The target is a SleB domain-containing cell wall hydrolase from Sphingomonadaceae. Its binding site spans several helices, neighbouring loops and a short strand.

Target sequence: MAQARASNAAVPLDERRRSIAPGYRFSGGVASREQATECLATAALYEAGSDTRGQKAVIQVILNRVRARGFPKTICGVVYQGYTRGTGCQFSFTCDGSIQRRTVHVGWAKARRAARRALSGYVFPDVGRATHYHTDWMVPYWRDSLVKVAQVRTHLFYVRR

Starting design, a 63-residue minibinder: GYRVVNRFENDEVRILSVEARDPRGELWKLDLTFAAGEPEPRRVQAWKPDDDVVYVLFEVPPR

All structures and outcomes here are computed, with binding judged by scoring predicted interfaces rather than by experiment. Each round makes replacements in the running best binder, initially the starting design, and is compared with it.

## Round 1

Q: How does p.Val56His fare?

A: It underperforms in silico and is dropped. Binder Val56, in strand 5, rests against target Ile99 and pairs backbones with target Thr103. The variant cannot be placed reliably, but a larger, polar ring may fit this spot poorly.

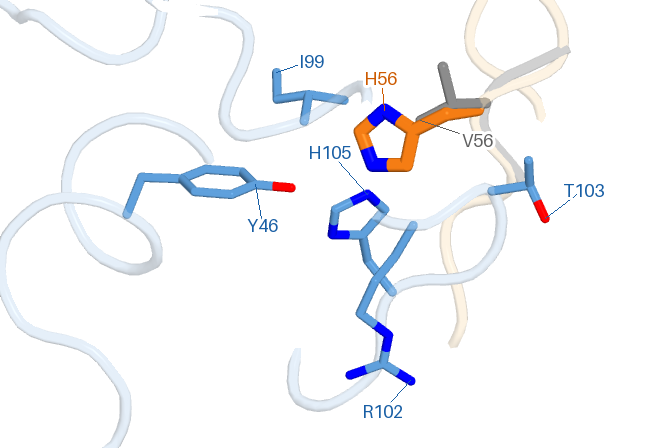
Shown is p.Val56His, old side chain gray and new orange, with target Ile99 and Thr103 in blue. Throughout, dashed lines are the polar contacts of just the one model drawn; some don't hold up in repeat predictions, and the text doesn't count them.

## Round 2

Q: What follows from p.Val13Thr/p.Ala35Leu/p.Arg42Val?

A: The set is expected to hurt and is not kept. All three original residues touch target Tyr83, and binder Arg42 also hydrogen-bonds to its backbone. Reshaping that ring's surroundings may be the problem, though the new pose is uncertain and no replacement is isolated.

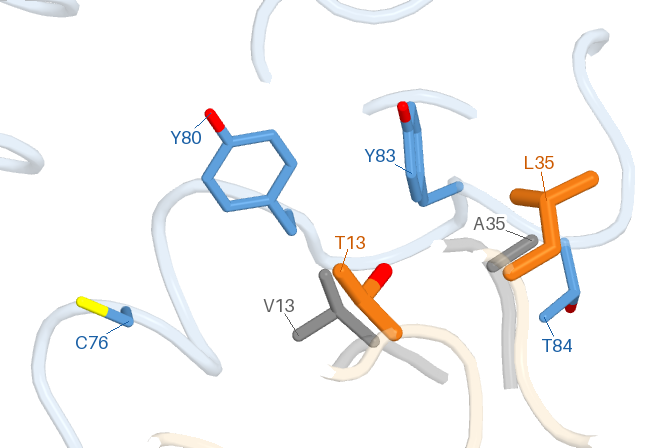
Replacements p.Val13Thr/p.Ala35Leu appear with target Tyr80 and Tyr83.

## Round 3

Q: What does p.Ile15Leu/p.Asp31Met/p.Asp52Glu do?

A: It outperforms the start in silico and becomes the running best. Binder Leu15, in strand 2, lies against target Gln35, Cys76 and Tyr80. In strand 3, Met31 meets target Glu38, which aspartate only grazed, plausibly trading charge repulsion for packing. Loop residue Glu52 gives up hydrogen bonds to the target's Gly107 to Ala109 backbone but forms a salt bridge with target Arg116. The credit cannot be divided among them.

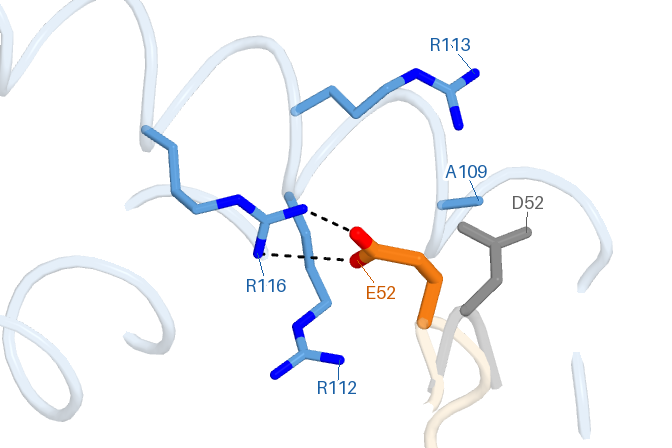
Here p.Asp52Glu is drawn with target Ala109, Arg112 and Arg116.

## Round 4

Q: How does p.Lys29Thr/p.Val56Met compare?

A: It is far inferior by the score and is discarded. Binder Lys29, in strand 3, has a salt bridge to target Glu34 that threonine cannot make, and methionine may be too long for position 56. Without a dependable pose, both explanations are tentative.

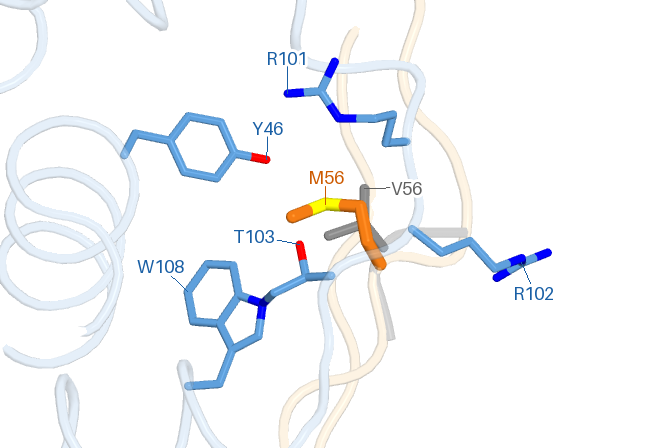
Target Tyr46, Thr103 and Trp108 accompany p.Val56Met.

## Round 5

Q: What is the effect of p.Asn6Asp?

A: It is predicted to be harmful, so asparagine stays. Binder Asn6, in strand 1, hydrogen-bonds to target Gln35, whereas aspartate bonds to target Ser32 instead. An amide, able to donate as well as accept hydrogen bonds, probably suits the glutamine better.

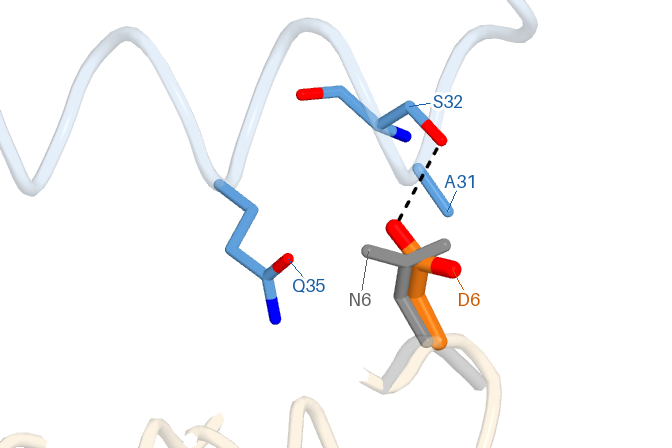
This view shows p.Asn6Asp with target Ala31, Ser32 and Gln35.

## Round 6

Q: What happens with p.Glu12Asp?

A: This replacement is expected to help and is carried forward. The shorter loop residue keeps its contact with target Gln81 and its hydrogen bond to target Gly82. It releases the backbone of target Tyr83, which binder Arg42 takes up. A compact acid may let these neighbours settle together more comfortably.

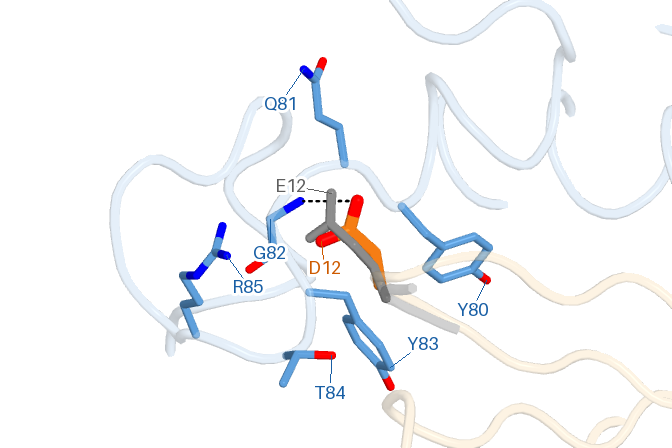
Replacement p.Glu12Asp appears beside target Gln81, Gly82 and Tyr83.

## Round 7

Q: Where does p.Val13Met rank?

A: It underperforms heavily in silico, and valine remains. Binder Val13, in strand 2, touches target Tyr80 and Tyr83, while methionine reaches only the first. Binder Asn6 also loses packing against target Gln35. A short, branched, nonpolar side chain seems better shaped for the two rings.

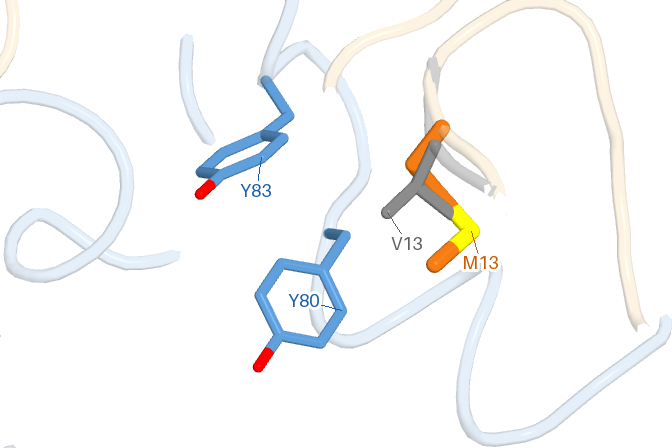
Target Tyr80 and Tyr83 are drawn with p.Val13Met.

## Round 8

Q: What comes of p.Asn6Val/p.Phe8Thr?

A: The pair is predicted to be very damaging and is rejected. Valine preserves the packing at position 6 but cannot make asparagine's side-chain hydrogen bond to target Gln35. Binder Thr8 bonds to that glutamine, yet abandons target Thr74, Cys76 and Gly77, which phenylalanine covered. The new bond apparently cannot offset these strand 1 losses.

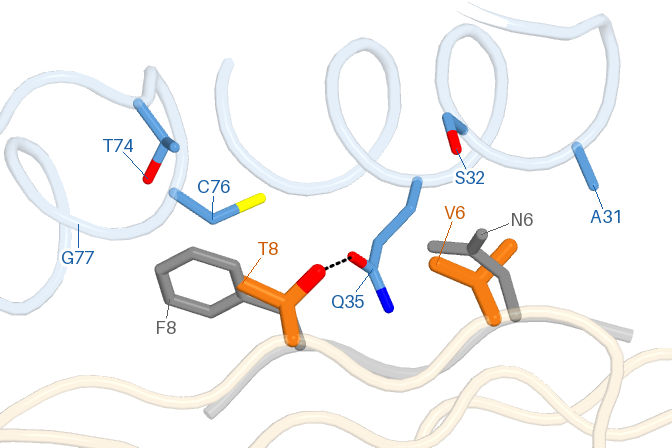
Shown is p.Asn6Val/p.Phe8Thr with target Gln35, Thr74 and Cys76.

## Round 9

Q: How does the design respond to p.Phe8Asp/p.Asp12Thr?

A: These replacements are expected to hurt greatly, and neither is kept. Binder Asp8 hydrogen-bonds to target Thr74 but leaves target Cys76 and Gly77. Binder Thr12 touches target Gly82 without aspartate's hydrogen bond, and contacts with target Tyr83 thin out. Losing the aromatic ring, the loop's acid or both could be responsible.

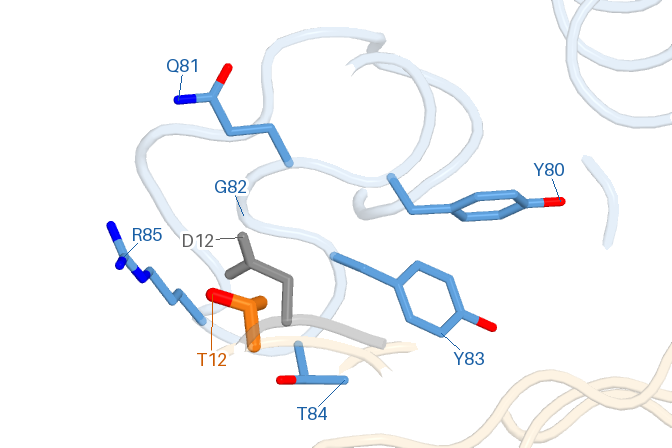
Here p.Asp12Thr appears with target Gln81, Gly82 and Tyr83.

## Round 10

Q: What results from p.Glu52Asp/p.Val54Ile?

A: The pair is predicted to be advantageous and joins the running best. Restoring binder Asp52 exchanges salt bridges with target Arg112 and Arg116 for hydrogen bonds to the target backbone from Gly107 to Lys110. A helix begins there, and its exposed backbone amides should suit a short acid. In strand 5, Ile54 keeps contact with target Trp108 and pairs backbones with target His105, while binder Val56 pairs with target Thr103. Either replacement may drive the gain.

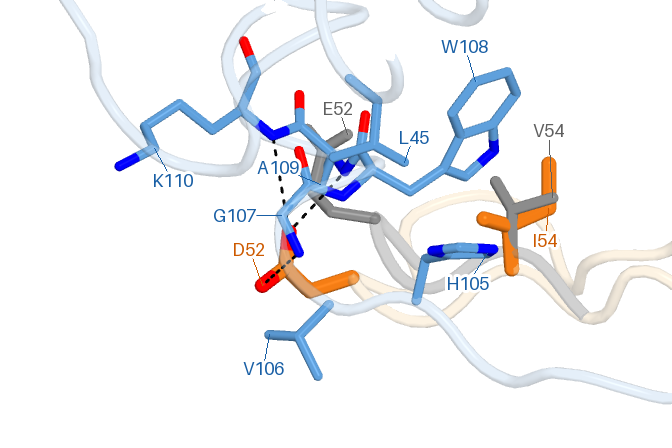
Replacements p.Glu52Asp/p.Val54Ile are shown with target His105 through Lys110.

## Round 11

Q: How does p.Leu15Ile/p.Ser17Thr/p.Pro62Arg fare?

A: By the score it is far inferior, so the running best stands. Both strand 2 residues keep their partners, while binder Arg62 loses proline's contact with target Gly86. Elsewhere, hydrogen bonds to target Thr84 and Gln100 disappear. Extra branching near the backbone might shift the sheet, but the local contacts do not explain so large a drop.

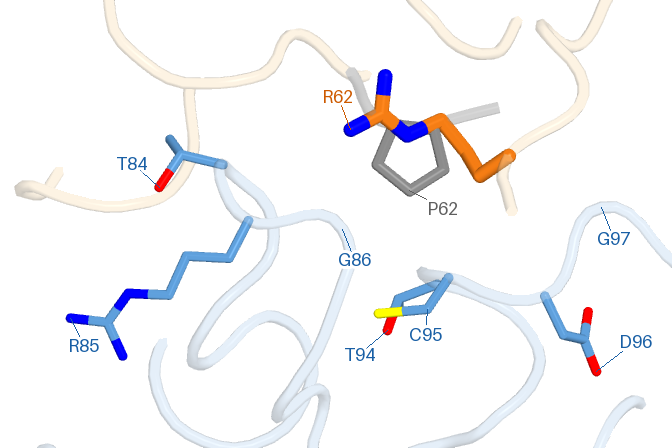
Target Gly86 and Cys95 accompany p.Pro62Arg.

## Round 12

Q: What does p.Lys29His do?

A: It is predicted to be tolerated, ranking about level, and is not adopted. By now binder Lys29 only brushes target Glu34 and Glu38, and histidine has no lasting partner. There seems little to lose here in this design.

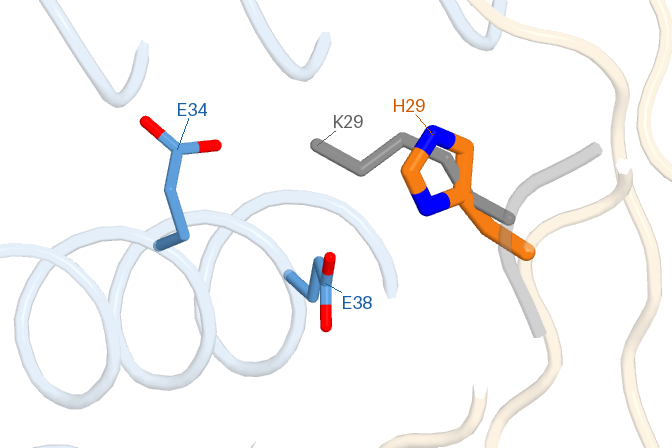
This view shows p.Lys29His with target Glu34 and Glu38.

## Round 13

Q: What about p.Pro62Arg alone?

A: It is predicted to be harmless but offers no clear gain, so proline stays. Near the binder's end, Pro62 rests on target Gly86 and Cys95, which arginine merely skims. That packing looks dispensable, pointing to the strand 2 replacements, or the combination, as the trouble in round 11.

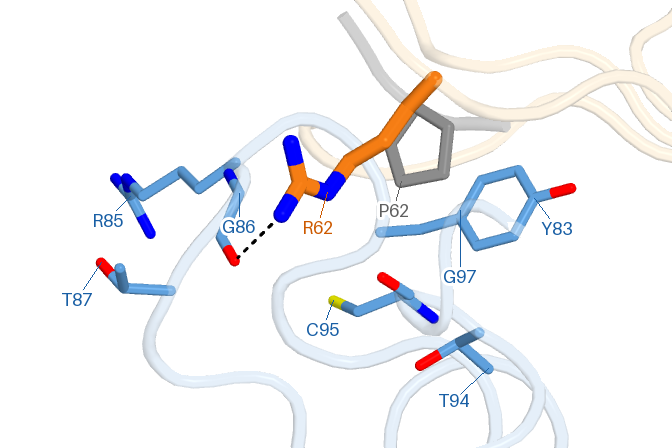
Replacement p.Pro62Arg is drawn with target Arg85, Gly86 and Cys95.

## Round 14

Q: How does p.Leu15Phe/p.Lys48His compare?

A: It underperforms sharply in silico and is set aside. Binder Leu15 nestles among target Gln35, Cys76 and Tyr80, whereas loop residue Lys48 hardly reaches target Arg112. Crowding by phenylalanine is plausible, but there is no trustworthy pose to confirm it, and histidine may contribute.

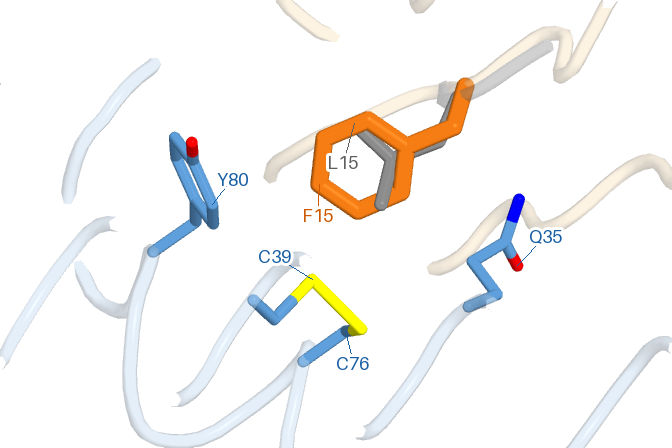
Here p.Leu15Phe appears with target Gln35, Cys76 and Tyr80.

## Round 15

Q: What follows from p.Asp12Arg/p.Lys48Trp?

A: The pair is predicted to be highly harmful and is dropped. Binder Arg12 loses aspartate's hydrogen bonds to target Gly82 and Thr84 and brings positive charge close to target Arg85. Tryptophan, like lysine, only grazes target Arg112. Repulsion and lost bonds at position 12 are the likelier cause, though that replacement is not tested alone.

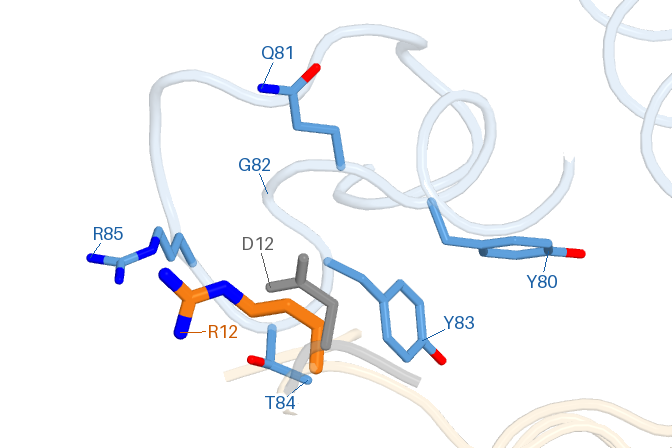
Shown is p.Asp12Arg with target Gly82, Thr84 and Arg85.

## Round 16

Q: Where does p.Asn6Ala/p.Ser17Thr/p.Glu59Leu rank?

A: It is inferior by the score and is not retained. Binder Ala6 loses the hydrogen bond to target Gln35, although Thr17 keeps its own. In strand 5, Leu59 drops the backbone pairing with target Gln100 as binder Phe58 pairs with target Arg101. Binder Arg43 also leaves target Tyr80. The missing amide at position 6 echoes rounds 5 and 8, but the blame may be shared.

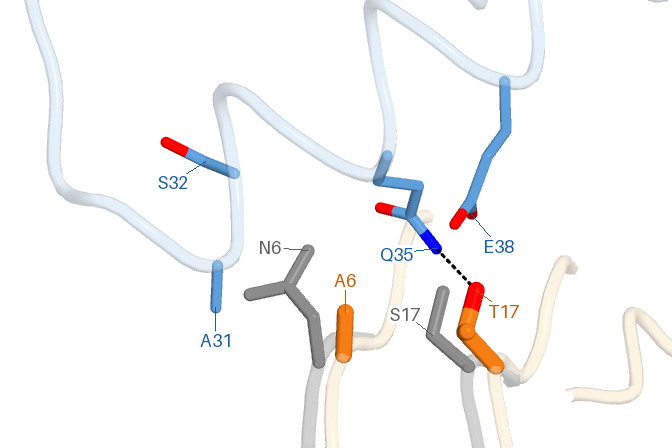
Target Ser32, Gln35 and Glu38 are drawn with p.Asn6Ala/p.Ser17Thr.

## Round 17

Q: What is the effect of p.Asn10Tyr/p.Ser17Gln/p.Lys48Glu?

A: The set is expected to hurt severely and is discarded. Binder Tyr10 gains contact with target Thr74 and Cys76, Gln17 adds a hydrogen bond to target Glu38, and Glu48 finds no stable partner. Meanwhile, binder Phe8 leaves target Thr74, and binder Asn6 loses target Gln35. The larger side chains may win their contacts by displacing useful neighbours.

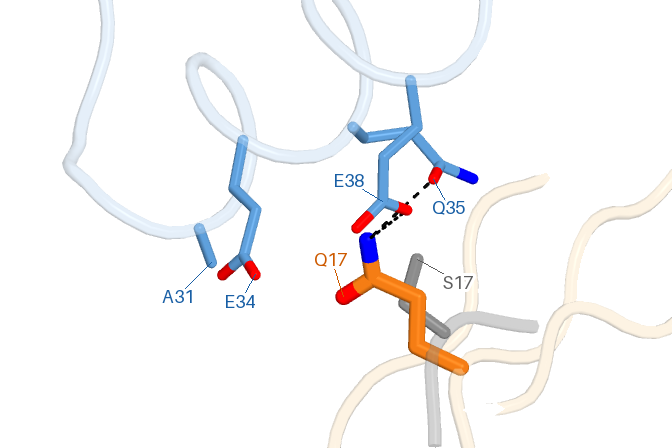
Replacement p.Ser17Gln appears with target Gln35 and Glu38.

## The overall best and its interface

The round 10 design is the overall best and far outperforms the start in silico. It carries p.Glu12Asp/p.Ile15Leu/p.Asp31Met/p.Val54Ile, with position 52 back to aspartate.

Final sequence: GYRVVNRFENDDVRLLSVEARDPRGELWKLMLTFAAGEPEPRRVQAWKPDDDVIYVLFEVPPR

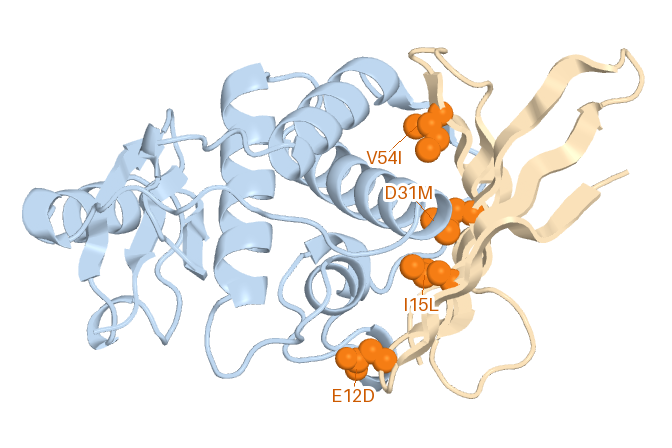
The whole complex shows the target in pale blue, the binder in pale orange and side chains differing from the start as orange spheres.

The predictions favor closely fitted packing on the target's helices: aromatic binder Phe8 over target Cys76 and Gly77, compact Val13 against target Tyr80 and Tyr83, and aliphatic Leu15 beside target Gln35. That glutamine is best served by small hydrogen-bonding partners, binder Asn6 and Ser17. Uncharged binder Met31 appears to suit target Glu38.

They also favor short acids facing target backbone, with binder Asp12 at target Gly82 and Asp52 at the helix starting with target Trp108. Branched, nonpolar binder Ile54 and Val56 pair with the target's strand. Support is most direct for binder positions 6, 12, 13 and 56, each tested alone, while 29 and 62 appear more forgiving.

The predictions argue against extra bulk at binder positions 13, 15, 17 and 56, positive charge at 12, and losing the amide at 6 or the ring at 8.